# Reshaping a minibinder for a pneumococcal glycosyl transferase

The target is a family 2 glycosyl transferase from Streptococcus pneumoniae.

Target sequence: MSELISVVVPIYNTGKYLVECVEHILKQTYQNIEIILVDDGSTDNSGEICDAFMMQDNRVRVLHQENKGGQHKLKIWGLV

Starting minibinder sequence: QLRRDARDGGIEVYIYVPRGSSLRDVALAARLFVDGALGLSPSQRERVARVFDNIPYAGNARELLDTLLRRLRSILSDDQYERFREAAERLL

Co-folded model of the target and the binder:
Amino acid sequence: MSELISVVVPIYNTGKYLVECVEHILKQTYQNIEIILVDDGSTDNSGEICDAFMMQDNRVRVLHQENKGGQHKLKIWGLV
Amino acid sequence: QLRRDARDGGIEVYIYVPRGSSLRDVALAARLFVDGALGLSPSQRERVARVFDNIPYAGNARELLDTLLRRLRSILSDDQYERFREAAERLL
């Protein structure tokens, strides 16, 4: 069986681009993926968009975190 | 695994593929990156889909990724292509 492919998408005030990106990833027919949306303290509606995708598709997980200039969030998925 | 920053204000995407993954999994990872991270136009998306739908699954991962790089070169912009080439090197 196929291995799990993990897709990590860091988000900070990128709501316009986020929808197109995630929709095209989810449209793929391959089912064994996880999508981790890391909302780095967005001040626009990006965080709400992340939550909406999580409600629509159980392959989507959301992590909301405080914005610290990007370094902290990169360490998180650089270790995974 | 190296992060990728969007050069044109697009979106960063990082993809993890386990070691020992099949050629089909490597191709899927490449497709997810190309479809998600490069900001393709509608015509690029159609042409890209045909490339991925017709991949010969023979040889090894290097040969597969080299085939994708060759076939996508005329479809992707120079910036899109370089971003994909860098991502493909990390999958090897």
């Amino acid at each position: 069986m196929s291995e799990l492919i993990s897709v990590v998408v860091p988000i900070y005030n990128t709501g316009k681009y986020l929808v197109e990106c995630v929709e095209h990833i989810l449209k793929q027919t391959y089912q064994n993926i996880e999508i981790i949306l890391v909302d780095d303290g967005s001040t626009d509606n990006s965080g709400e968009i992340c939550d909406a995708f999580m409600m629509q598709d159980n392959r989507v997980r959301v992590l909301h975190q405080e914005n610290k200039g990007g370094q902290h969030k990169l360490k998180i998925w650089g270790l995974v | 695994q190296l992060r990728r920053d969007a050069r044109d204000g697009g979106i960063e995407v990082y993809i993890y593929v386990p070691r020992g993954s099949s050629l089909r999994d490597v191709a899927l990872a490449a497709r997810l990156f190309v479809d998600g991270a490069l900001g393709l136009s509608p015509s690029q998306r159609e042409r890209v889909a045909r490339v991925f739908d017709n991949i010969p699954y023979a040889g090894n991962a290097r040969e597969l990724l080299d085939t994708l790089l060759r076939r996508l070169r005329s479809i992707l912009s120079d910036d899109q292509y370089e971003r994909f080439r860098e991502a493909a090197e990390r999958l090897l």

All structures and outcomes here are computed, so a ranking describes how good an interface is predicted to be, with no experiment behind it.

## The binder's strand and nearby helices

The first variant combines the binder changes Y14->E and R45->N, and it ranks far lower than its parent, the starting design. In the parent, Y14 pairs its backbone with target V8 and rests against target P10, while R45, on the second helix, forms a salt bridge with target E20 and contacts target H24. The variant cannot be placed reliably on the target. Losing either the ring or the positive charge could be responsible.

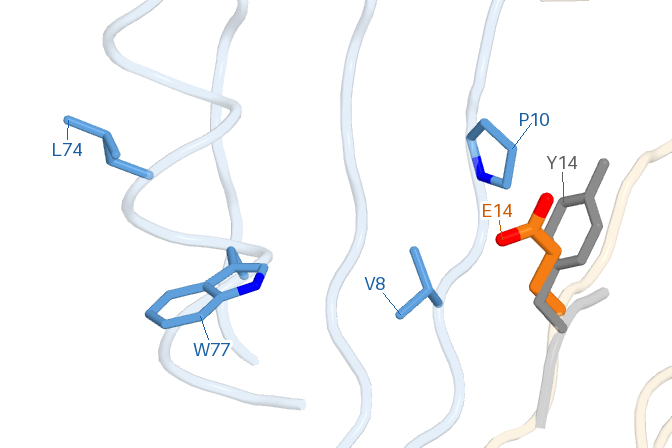
Y14->E near target V8, P10, L74 and W77, with the old side chain in gray, the new one in orange and target residues in blue. In every panel, a dashed line is a polar contact in that particular model; some don't hold up in repeat predictions, and the text doesn't count them.

Together, the strand changes I15->T and Y16->R have a positive predicted effect, and this variant becomes the parent. T15 lies against target V7 as isoleucine did. R16 keeps the backbone hydrogen bond to target S6, but trades packing on target V8 for hydrogen bonds to the backbone of target G78 and L79. Elsewhere, binder R3 and R31 stop packing against target L74 and Q28, respectively. The new bonds may help, though neither change is tested alone.

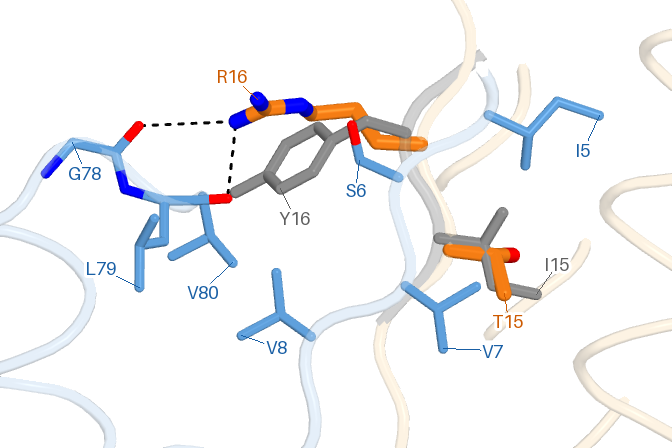
I15->T and Y16->R beside target I5 to V8 and G78 to V80.

With R31->P, in the binder's first helix, the design is far inferior by the score. R31 only grazes target Q28 in the parent, yet the variant has no dependable docked position. Proline lacks the backbone hydrogen that a helix needs, so it probably distorts this part of the binder.

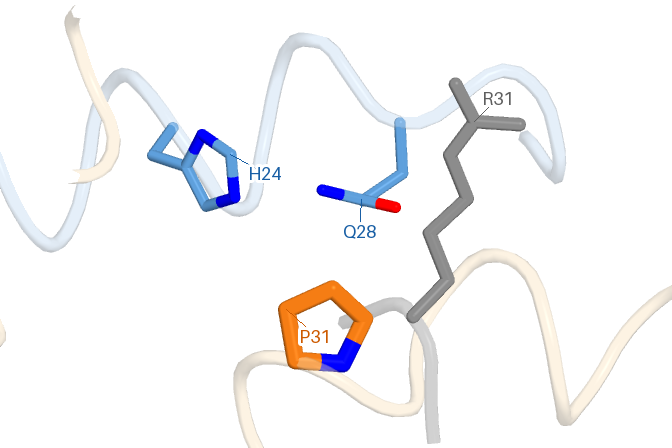
R31->P near target H24 and Q28.

R16->F ranks about level with the parent, so arginine stays. Phenylalanine preserves the strand's backbone bond to target S6 and packs against target S6 and V8, giving up the bonds to target G78 and L79. Aromatic packing and polar bonding appear to be comparable options here.

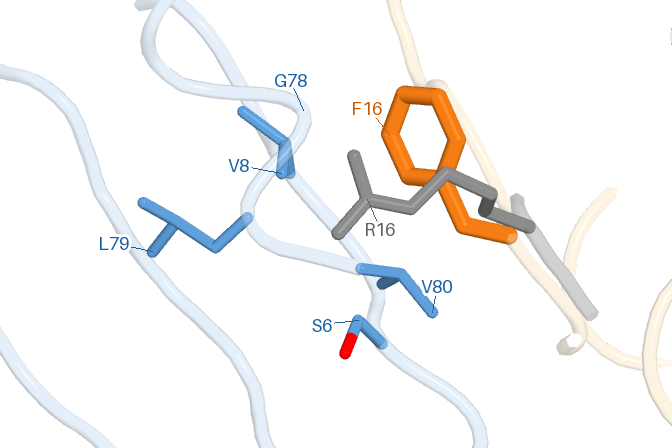
R16->F among target S6, V8, G78, L79 and V80.

For R31->T with L32->F, the predicted effect is strongly negative. The parent's L32 sits among target I5, I25, Q28 and I33, while R31 hardly reaches the target. The variant yields no trustworthy model of the complex. A rigid ring might crowd leucine's largely hydrophobic site, but this pair cannot separate that from the effect of threonine.

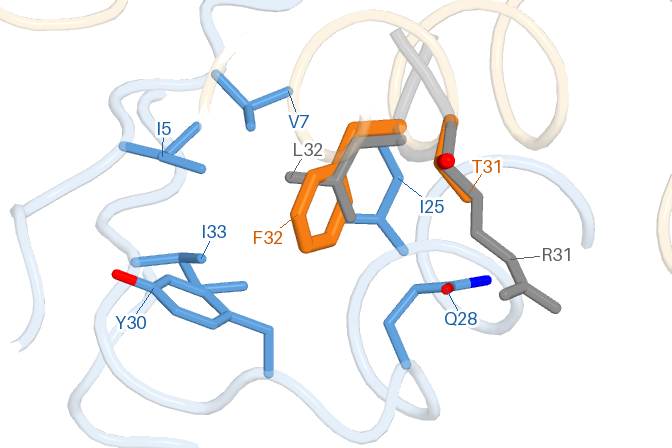
R31->T and L32->F with target I5, V7, I25, Q28, Y30 and I33.

Back on the strand, Y14->W is inferior by the score. In the current parent, tyrosine touches target P10 and V80 and hydrogen bonds to target Q71. Tryptophan retains P10 and the backbone pairing with target V8 but loses V80 and Q71, while binder D25 picks up target S2. The larger ring, which lacks a hydroxyl, seems a poorer match for this site.

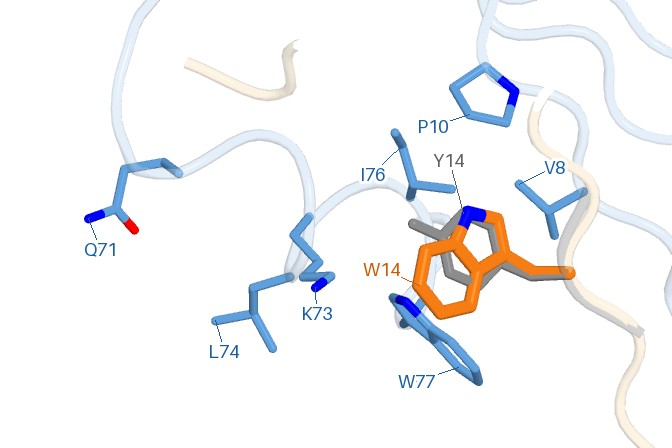
Y14->W with surrounding target residues, including V8, P10, Q71 and L74.

R31->T on its own ranks far lower. Both side chains merely brush target Q28, so the contacts do not explain the drop. Threonine branches close to the backbone and is a poor helix former, which suggests a structural cost, as with proline. Because this change is so damaging alone, the earlier pair says little about L32->F.

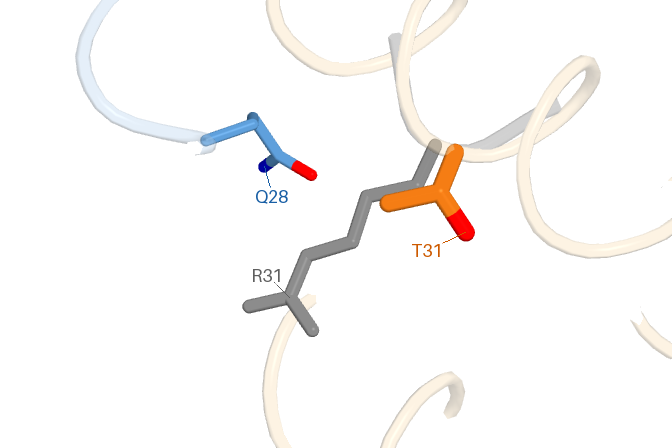
R31->T next to target Q28.

## The binder's loops and the adjoining strand

The loop change I11->M is superior by the score and is carried forward. Isoleucine contacts target V9, Y17, L18 and C21. Methionine keeps the last three, all on a target helix, and exchanges V9 for target T14. Its longer, unbranched side chain may adapt more easily to this mostly nonpolar surface.

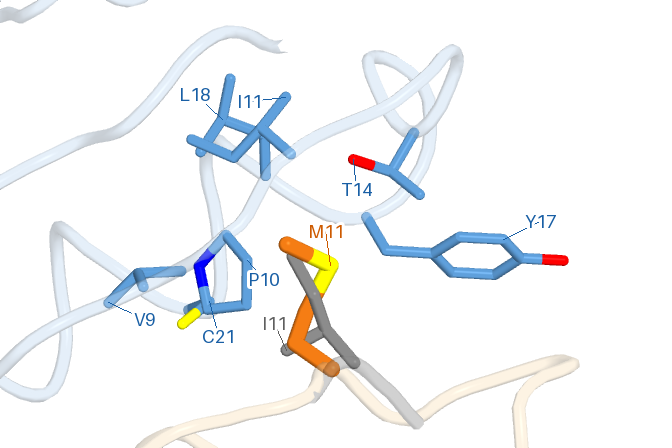
I11->M with nearby target residues, including V9, T14, Y17, L18 and C21.

Near the binder's N terminus, R3->F has a negative predicted effect. Neither residue holds a lasting contact with the target, although binder Y14 loses its packing against target V80. The cost may be indirect, since no contact at position 3 accounts for it.

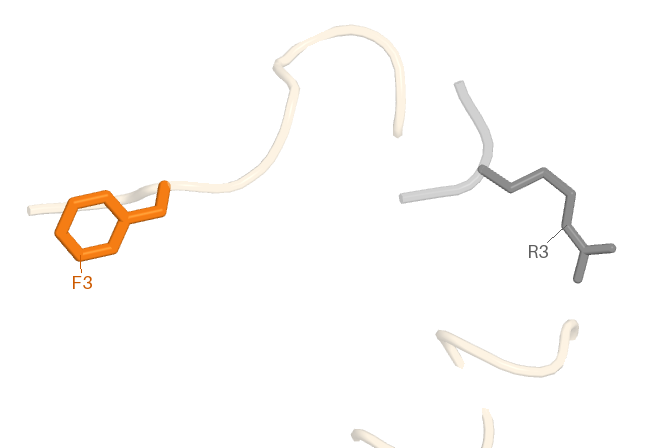
R3->F, with the old binder laid onto the new pose and no target residue close enough to draw.

The Y14->G variant is far inferior to the parent by the score. Tyrosine here packs against target P10, L74 and V80 while its backbone pairs with target V8. With glycine, the binder's placement becomes uncertain. Glycine removes the ring and probably loosens the strand too. Read alongside the glutamate and tryptophan variants, this suggests a site suited to tyrosine's size and shape.

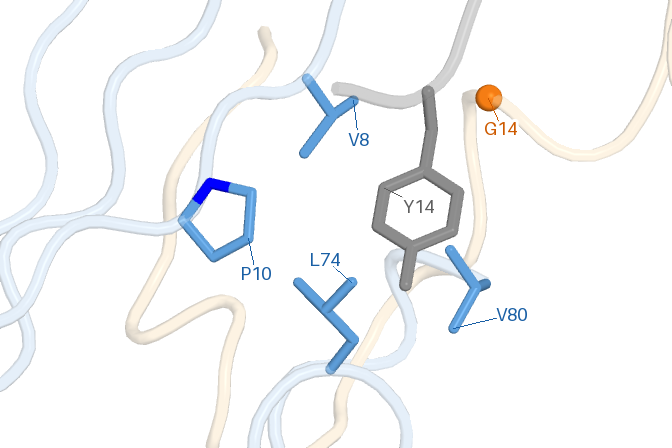
Y14->G, with the variant laid onto the earlier design's pose, beside target V8, P10, L74 and V80.

The predicted effect of S21->A is neutral, and the parent is retained. This loop serine only skims target E3, and alanine makes no consistent contact, so there appears to be little at stake.

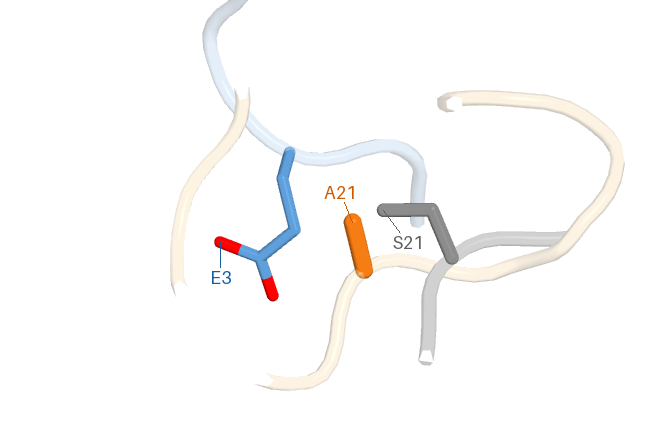
S21->A near target E3.

## The first helix and the loop beside target P10

D35->A ranks higher and gives the new parent. Aspartate makes only glancing contact with target H24 and Q28, whereas alanine settles against both. Other residues along the binder's first helix gain contacts too: D25 with target I5, L28 with target T29, and R31 through a hydrogen bond to target Q28. A small, uncharged residue that favors helices plausibly lets this whole face sit better on the target.

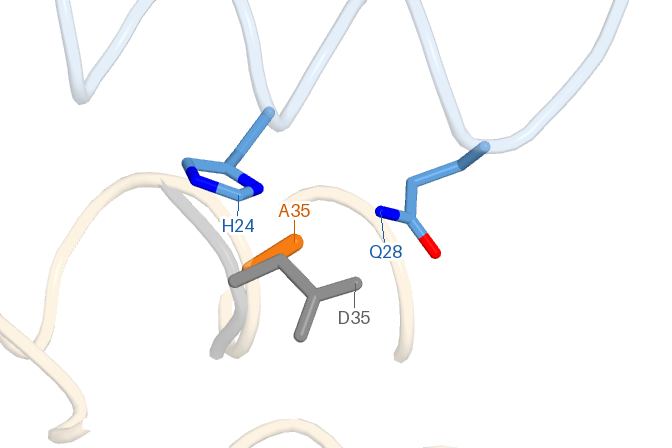
D35->A facing target H24 and Q28.

Against this parent, R31->Q is inferior by the score. Arginine now both packs against target Q28 and hydrogen bonds to it, while the shorter glutamine scarcely reaches it. Neighboring contacts shift as well: binder D25 moves from target I5 to E3, binder L28 from target T29 to Y30, and binder L32 from target V7 to I5. Glutamine suits a helix, so the lost bond and altered packing are likelier causes than a damaged fold.

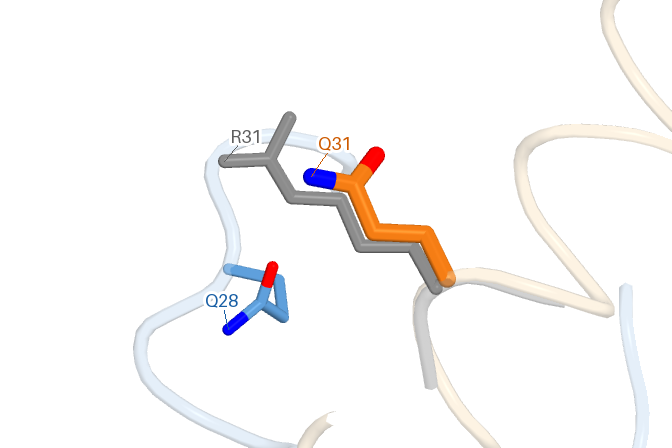
R31->Q beside target Q28.

Combining E12->N with R31->Q also has a negative predicted effect. In the binder's loop, asparagine leans on target P10 just as glutamate does. Q31 again lacks the hydrogen bond to target Q28, and the helix contacts rearrange in much the same way, which points to position 31 as the source of the loss.

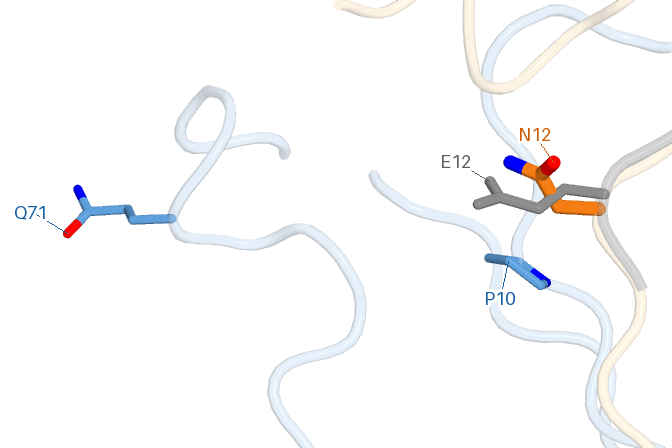
E12->N, from the paired variant, near target P10 and Q71.

Alone, E12->N is about equal to the parent by the score and is not adopted. The contact with target P10 persists, so the negative charge seems unnecessary. This supports attributing the preceding loss to R31->Q.

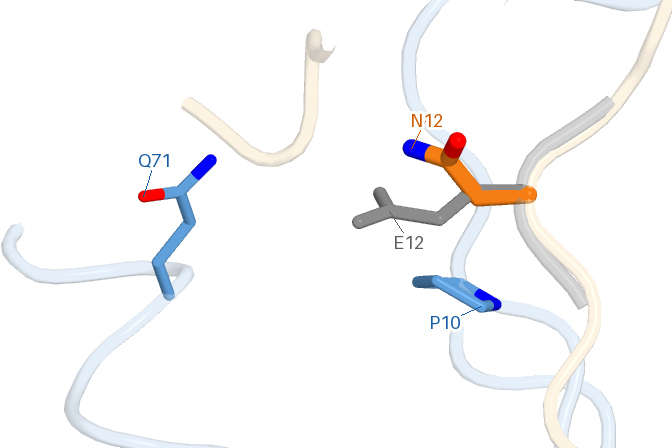
E12->N as a single change, near target P10 and Q71.

D25->L, in the first helix, leaves the ranking essentially unchanged, and the parent stays. Leucine keeps aspartate's contact with target I5 and adds target E3. Meanwhile, binder P18 loses target E3, binder L28 swaps target I5 and T29 for Y30, and binder L32 gains target I5. The extra hydrophobic bulk seems to redistribute the packing without improving it.

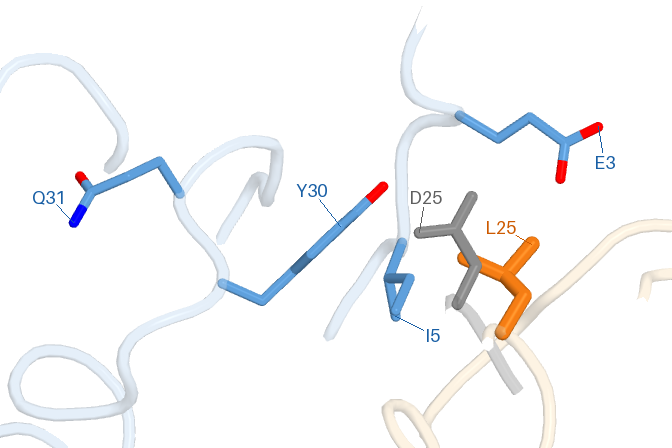
D25->L among target E3, I5, Y30 and Q31.

## The interface as a whole

The best design carries I11->M, I15->T, Y16->R and D35->A. It ranks far higher than the starting design, and its interface is predicted with confidence.

Final sequence: QLRRDARDGGMEVYTRVPRGSSLRDVALAARLFVAGALGLSPSQRERVARVFDNIPYAGNARELLDTLLRRLRSILSDDQYERFREAAERLL

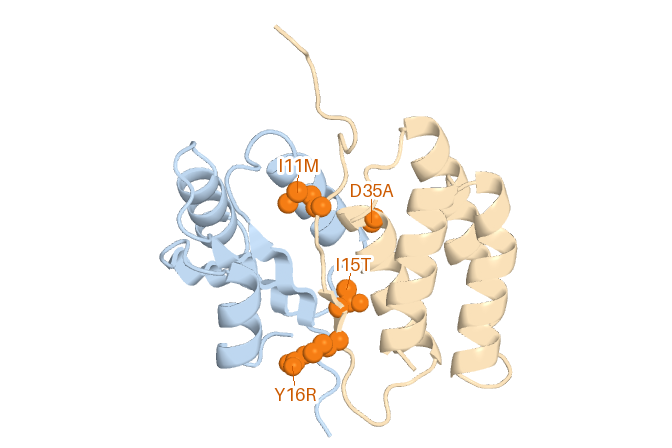
The whole final complex, with the target in pale blue, the binder in pale orange and the side chains that differ from the start as orange spheres.

The predictions favor a binder strand that pairs its backbone with target S6 and V8. Binder position 14 does best with tyrosine, which packs against target P10 and V80 and hydrogen bonds to target Q71. Threonine serves at position 15, against target V7, and position 16 accepts either arginine reaching the backbone of target G78 or phenylalanine lying on the target strand. In the preceding loop, flexible, hydrophobic methionine is preferred to isoleucine at position 11, against target T14, Y17 and C21.

On the binder's first helix, the predictions favor a long hydrogen bond donor, arginine, at position 31 for target Q28, and a small alanine at position 35 against target H24 and Q28. Binder L28 and L32 supply hydrophobic packing, and binder R45 forms a salt bridge with target E20, although no variant isolates the contribution of these three.

By the same predictions, the choices to avoid in the binder are glycine or tryptophan at position 14, the pairing of E14 with N45, phenylalanine at position 3, and proline, threonine or, less severely, glutamine at position 31. Positions 12, 21 and 25 tolerate the changes tried but gain nothing from them.